# Designing a minibinder against acetyl-CoA carboxylase

The target is acetyl-CoA carboxylase from Pediococcus argentinicus, or possibly one domain of it. The site is a surface of strands bearing aromatic and polar side chains, bordered by loops and a helix.

Target sequence: MNDDISIIWGRVEQLFKHKYQTMYWIEVYNDRFDDTYNFFFYAKEKFGRQRSIPLHTVKDYHLEHLEGIIDELKKRTQLTIKFGGFDKLYWPKSQKLIQRKASEVE

Starting binder, 79 residues: MSKFDKDMLVLVNKLQDLVNDLKNGETKLSPDDLRSWVKHYAYEVEKVKEKYNVKGDDGELLKKFQKLKKEAFELIKKM

Backbone model:
Amino acid sequence: MNDDISIIWGRVEQLFKHKYQTMYWIEVYNDRFDDTYNFFFYAKEKFGRQRSIPLHTVKDYHLEHLEGIIDELKKRTQLTIKFGGFDKLYWPKSQKLIQRKASEVE
Amino acid sequence: MSKFDKDMLVLVNKLQDLVNDLKNGETKLSPDDLRSWVKHYAYEVEKVKEKYNVKGDDGELLKKFQKLKKEAFELIKKM
Repeated sequence: MNDDISIIWGRVEQLFKHKYQTMYWIEVYNDRFDDTYNFFFYAKEKFGRQRSIPLHTVKDYHLEHLEGIIDELKKRTQLTIKFGGFDKLYWPKSQKLIQRKASEVE
Repeated sequence: MSKFDKDMLVLVNKLQDLVNDLKNGETKLSPDDLRSWVKHYAYEVEKVKEKYNVKGDDGELLKKFQKLKKEAFELIKKM
């Protein structure tokens, strides 16, 4: 738990430059082939290119562990978090449906 | 060239650049970080496939990407 969130947040802190007219967000992918949760950081300038970089691969493949990471991340940042590959899955603690992302449709 | 092919070519070229950097020993990234980059490019491929409603990996550029991905993981393993 602490190692995963520490790595993710540490990298988000360094990458989140707060640049004018730039959108930033995080995508989390449920990698069912490797049994990992893969975190990616995105930056899209209003009139420019989209850039992306991997944040971290969470090898502890338990949804309860991921929910804990997400809860801690939301306390530390206002960045939108999008989820891919979690169709019809519910968060174990909150019992809320894990919402799909617009990026999965594009 | 289709829009699918244009988007795919960008990702193939990025992964090819990563493979070339690995062969030349021109990376300062850890093996775990390099694996994360390969996984990132693979995720972006899946987004392109979804965008254009493409199933499987039968296209020329998709097959090339899969070969590069396997090569990248093998090179990282030897680090």

All structures and binding outcomes here are computational estimates, and none has been measured. The binder initially meets the site through its second helix. Each design mutates the baseline, meaning the best design so far.

## 1. Y43->Q and K51->N

Q: Which ranks higher for binding, the baseline or the design with Y43->Q and K51->N?

A: The baseline is predicted to bind more strongly, and it stays. Its Y43 hydrogen-bonds to target E27 and rests against E27, Y29 and F40, while K51 has no lasting contact. The variant cannot be placed reliably. Losing the ring is a likely cause, though the mutations are not separated.

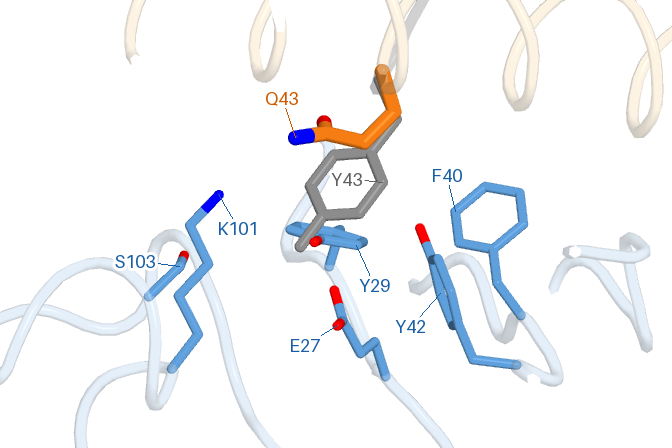
Y43->Q near target E27, Y29, F40 and Y42, with the old side chain gray, the new one orange and target residues blue. Each close-up shows one of several predicted models, with close polar atoms joined by dashes; the text counts only contacts that most of the models share.

## 2. D33->W and K47->T

Q: Does the binder attach better after D33->W and K47->T?

A: No, it is predicted to attach less well, so neither is kept. On helix 2, D33 forms a salt bridge with target R11, while K47 pairs with target E27 and hydrogen-bonds to Y42. The new pose is uncertain, but neither neutral replacement can form a salt bridge.

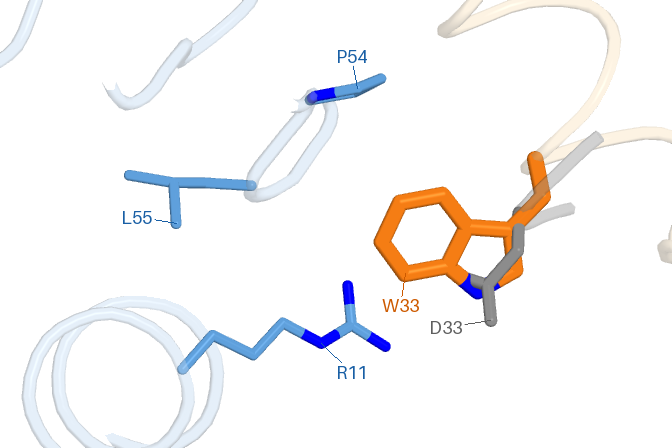
D33->W beside target R11, P54 and L55.

## 3. W37->I and Y43->F

Q: Which way does binding move with W37->I and Y43->F?

A: Sharply downward in the prediction, and the baseline stands. Binder W37 lies against target I53 and P54. Isoleucine offers less surface, and phenylalanine lacks the hydroxyl that Y43 can offer target E27. Either loss could matter, and no dependable pose emerges.

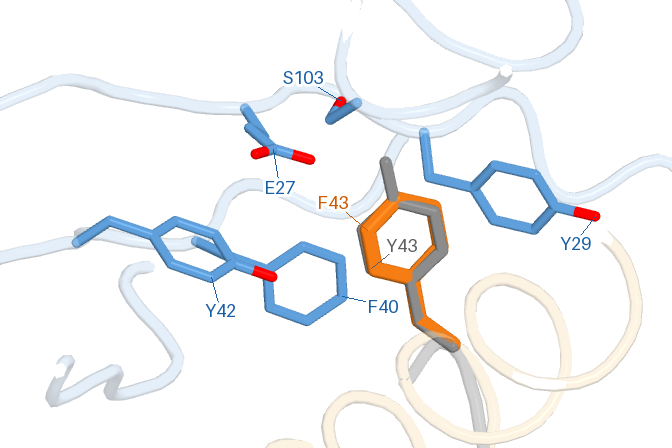
Y43->F laid onto the baseline pose, near target E27, Y29, F40 and Y42.

## 4. Q66->N

Q: Is Q66->N enhancing, neutral or detrimental for affinity?

A: Neutral, as modelled, and it is not adopted. Neither amide at this helix 3 position keeps contact with the target, which probably explains the indifference.

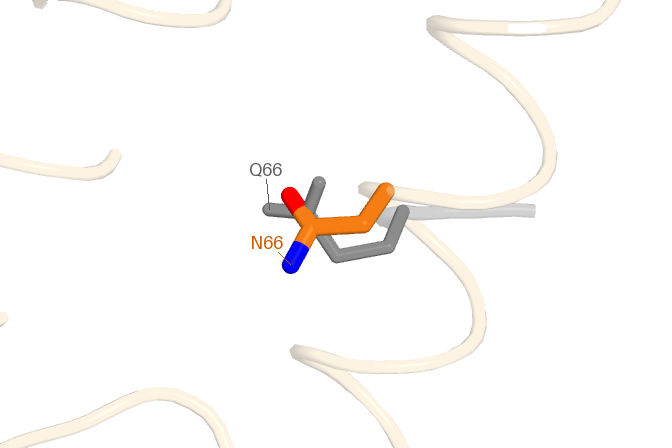
Q66->N, with no target residue near enough to draw.

## 5. K69->R

Q: If K69->R is introduced, is binding predicted to drop?

A: No, it is predicted to stay about level, and the baseline is retained. On helix 3, K69 has no steady partner, and arginine only grazes target D31, F33 and D34. Binder K39 gains a hydrogen bond to target T36 without evident benefit.

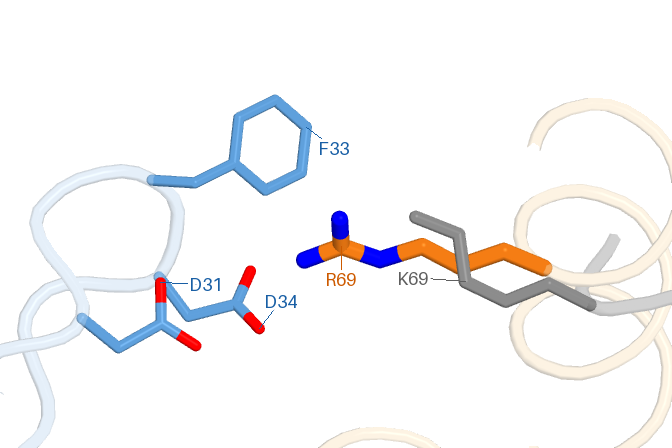
K69->R beside target D31, F33 and D34.

## 6. E50->A

Q: Which binds more strongly, the E50->A design or the baseline?

A: Neither: they look equivalent in the prediction, so E50 stays. This helix 2 glutamate only brushes target R100, so alanine, which makes no stable contact, seems to give up little.

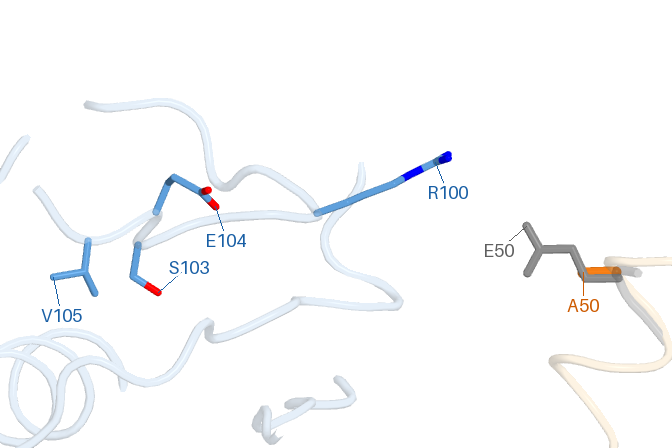
E50->A near target R100, S103, E104 and V105.

## 7. Y43->E

Q: Does Y43->E help the binder attach?

A: No, predicted attachment is far poorer, and tyrosine stays. The variant has no trustworthy pose. Glutamate would remove the ring lying against target Y29 and F40 and put a negative charge beside E27, plausibly turning a hydrogen bond into repulsion.

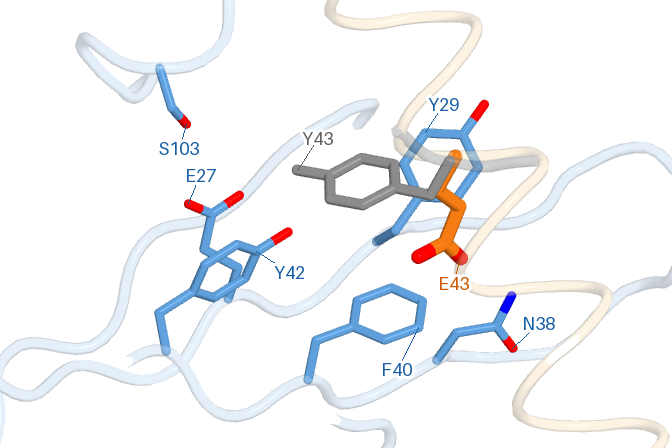
Y43->E laid onto the baseline pose, near target E27, Y29, N38 and F40.

## 8. S36->W

Q: In what direction does S36->W shift binding, if any?

A: Computed binding falls steeply, and the mutation is discarded. Binder S36 sits against target P54 and hydrogen-bonds to T57. Tryptophan is probably too bulky for that space, although its placement is unresolved.

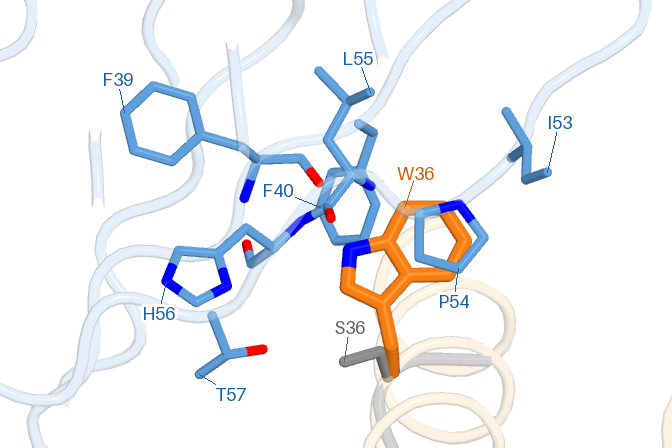
S36->W laid onto the baseline pose, near target F40, P54, H56 and T57.

## 9. K39->A

Q: How does K39->A classify: enhancing, neutral or detrimental?

A: Enhancing, by prediction, and this becomes the baseline. On helix 2, lysine's salt bridge with target D34 gives way to alanine nestled against target N38. Binder E44 also stops packing against target Y42. A small, helix-favoring residue may fit here well enough to outweigh the lost charge pair.

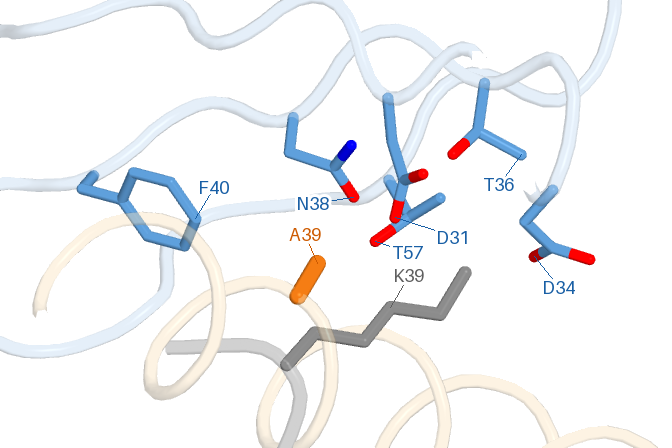
K39->A among target D31, D34, T36 and N38.

## 10. E46->P and K69->E

Q: Is binding expected to drop with E46->P and K69->E?

A: Yes, a large drop is predicted, and neither is kept. In the current baseline, K69 pairs with target D31 and leans on F33, while E46 skims target Y29. No reliable pose is found. Proline may disrupt helix 2, and glutamate may be repelled by target D31.

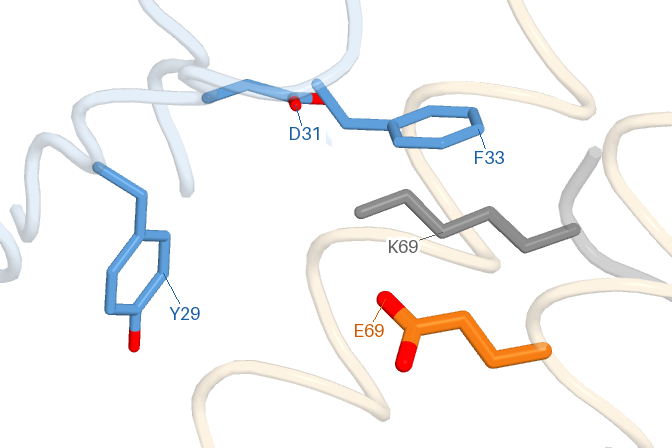
K69->E near target Y29, D31 and F33.

## 11. L62->V and K69->R

Q: How does the design with L62->V and K69->R rank against the baseline?

A: It is predicted to bind more strongly, and both mutations carry forward. Position 62 on helix 3 has no steady target contact before or after. R69 keeps lysine's contact with target F33 but lacks the D31 salt bridge here. These contacts do not explain the gain. K69->R alone is neutral in design 5, but on a different baseline, so neither mutation can take the credit.

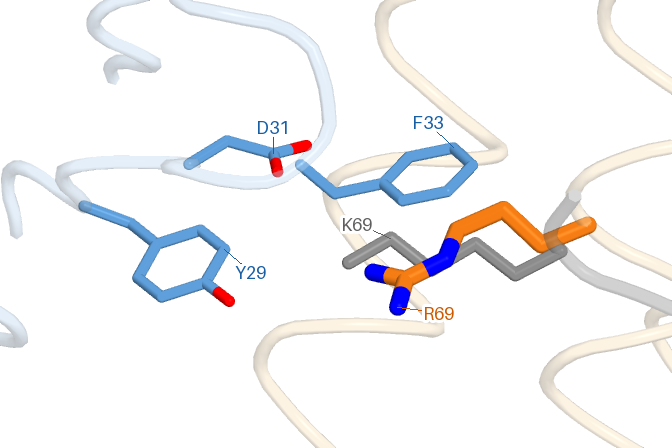
K69->R near target Y29, D31 and F33.

## 12. W37->Y

Q: After W37->Y, does the binder hold on better?

A: No, its modelled hold is weaker, so W37 stays. Tryptophan spans target I53 and P54, whereas tyrosine reaches only P54. Binder D33 also loses its salt bridge to target R11, and binder H40 its contact with P54. The larger ring may help seat this stretch of helix.

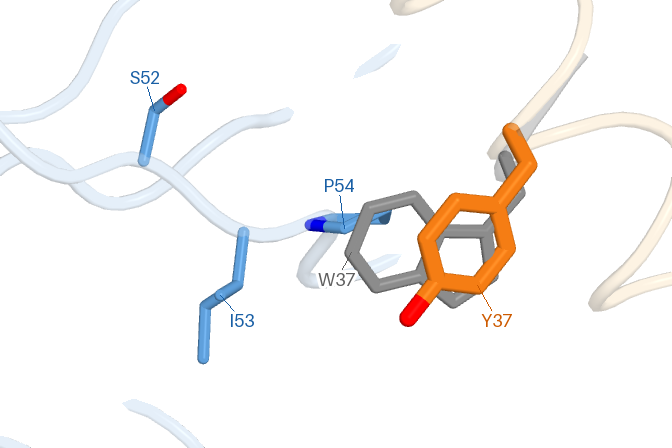
W37->Y beside target S52, I53 and P54.

## 13. S36->E and E44->K

Q: Where does binding go with S36->E and E44->K?

A: Far downward, as computed, and both are dropped. E36 pairs with target R11 and touches P54 and H56, but loses serine's hydrogen bond to T57. K44 gives up the hydrogen bond to target Y42 and hardly reaches S52. Binder Y43 also loses contact with target G84. The new salt bridge apparently cannot offset these losses.

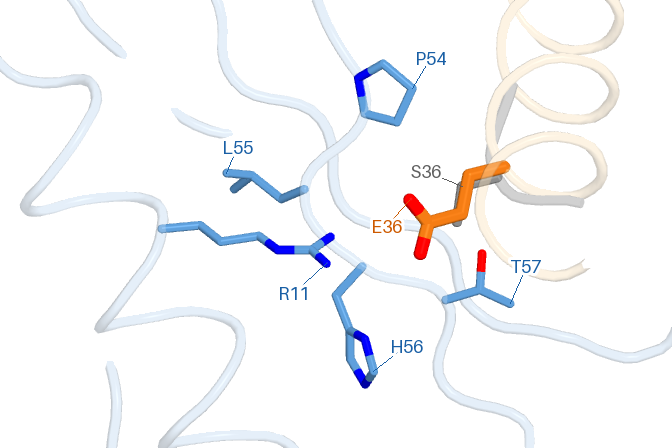
S36->E among target R11, P54, H56 and T57.

## 14. Y43->L

Q: Does Y43->L count as enhancing, neutral or detrimental?

A: Strongly detrimental in the prediction, leaving the baseline unchanged. Leucine still meets target E27, Y29 and F40, but loses the E27 hydrogen bond and the G84 contact. Binder A42 now touches target Y29, while binder D33, W37 and H40 lose their links to target R11, I53 and P54, respectively. Hydrophobic bulk alone seems insufficient here.

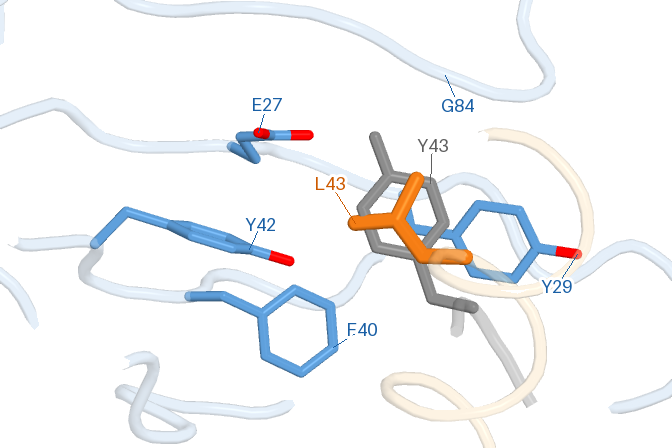
Y43->L among target E27, Y29, F40 and G84.

## 15. F73->L

Q: Suppose F73->L is made. Is binding predicted to fall?

A: No, it is predicted to rise, and L73 joins the baseline. Both side chains reach from helix 3 to target loop residues F33 and D34. Leucine may fit the loop more comfortably, but the unchanged partners do not reveal why it does better.

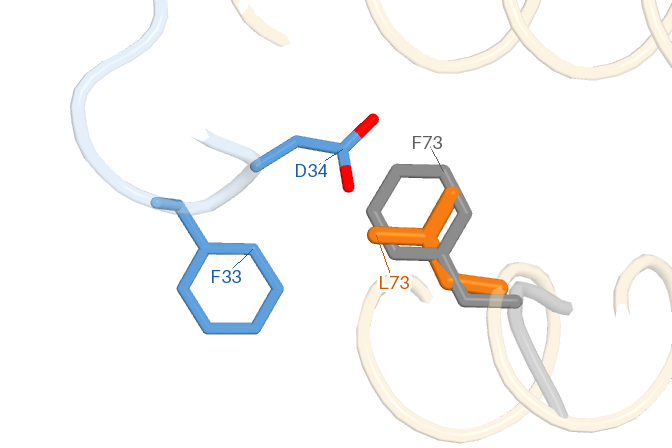
F73->L beside target F33 and D34.

## 16. A39->I and K51->S

Q: Which is the stronger binder, the baseline or the design with A39->I and K51->S?

A: The baseline, by prediction, so it stays. I39 adds target Y29 and D31 to alanine's contact with N38, but binder Y43 loses target G84 and binder L73 loses target D34. Position 51 has no lasting contact either way. Branched isoleucine may wedge the surfaces apart, though serine could also weaken the helix.

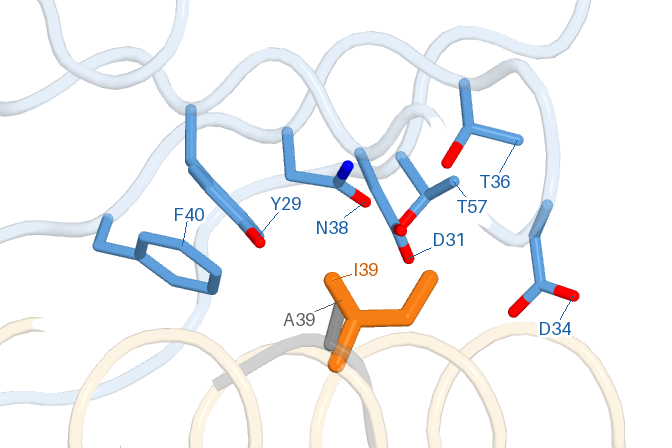
A39->I among target Y29, D31, D34 and N38.

## What the predictions favor

The best design comes from design 15 and carries K39->A, L62->V, K69->R and F73->L. It is predicted to bind far better than the start, with a confidently modelled interface.

Final sequence: MSKFDKDMLVLVNKLQDLVNDLKNGETKLSPDDLRSWVAHYAYEVEKVKEKYNVKGDDGELVKKFQKLRKEALELIKKM

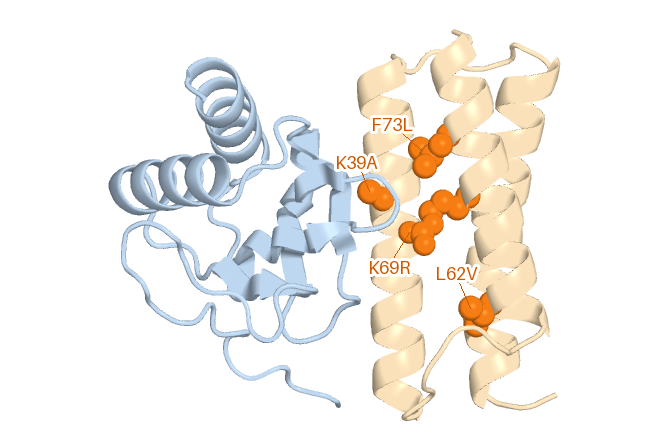
The final complex, with the target pale blue, the binder pale orange and side chains changed from the start as orange spheres.

The predictions favor an interface carried by binder helix 2. Position 43 wants tyrosine, with a ring for target Y29 and F40 and a hydrogen bond to E27. Position 37 prefers tryptophan, which covers target I53 and P54. Small residues suit positions 36 and 39: serine beside target T57 and alanine against N38. Around these, binder H40 and E44 hydrogen-bond to target S52 and Y42, respectively, and binder K47 pairs with target E27.

Helix 3 covers the loop around target F33, where leucine is favored over phenylalanine at binder position 73. A positive residue appears to suit position 69, and R69 pairs with target D31 in the final model.

The predictions argue against replacing Y43, shrinking W37 or putting bulk at position 36. From paired mutations only, they also caution against isoleucine at 39, proline at 46, charge reversal at 44 or 69, and removing the charges at 33 and 47.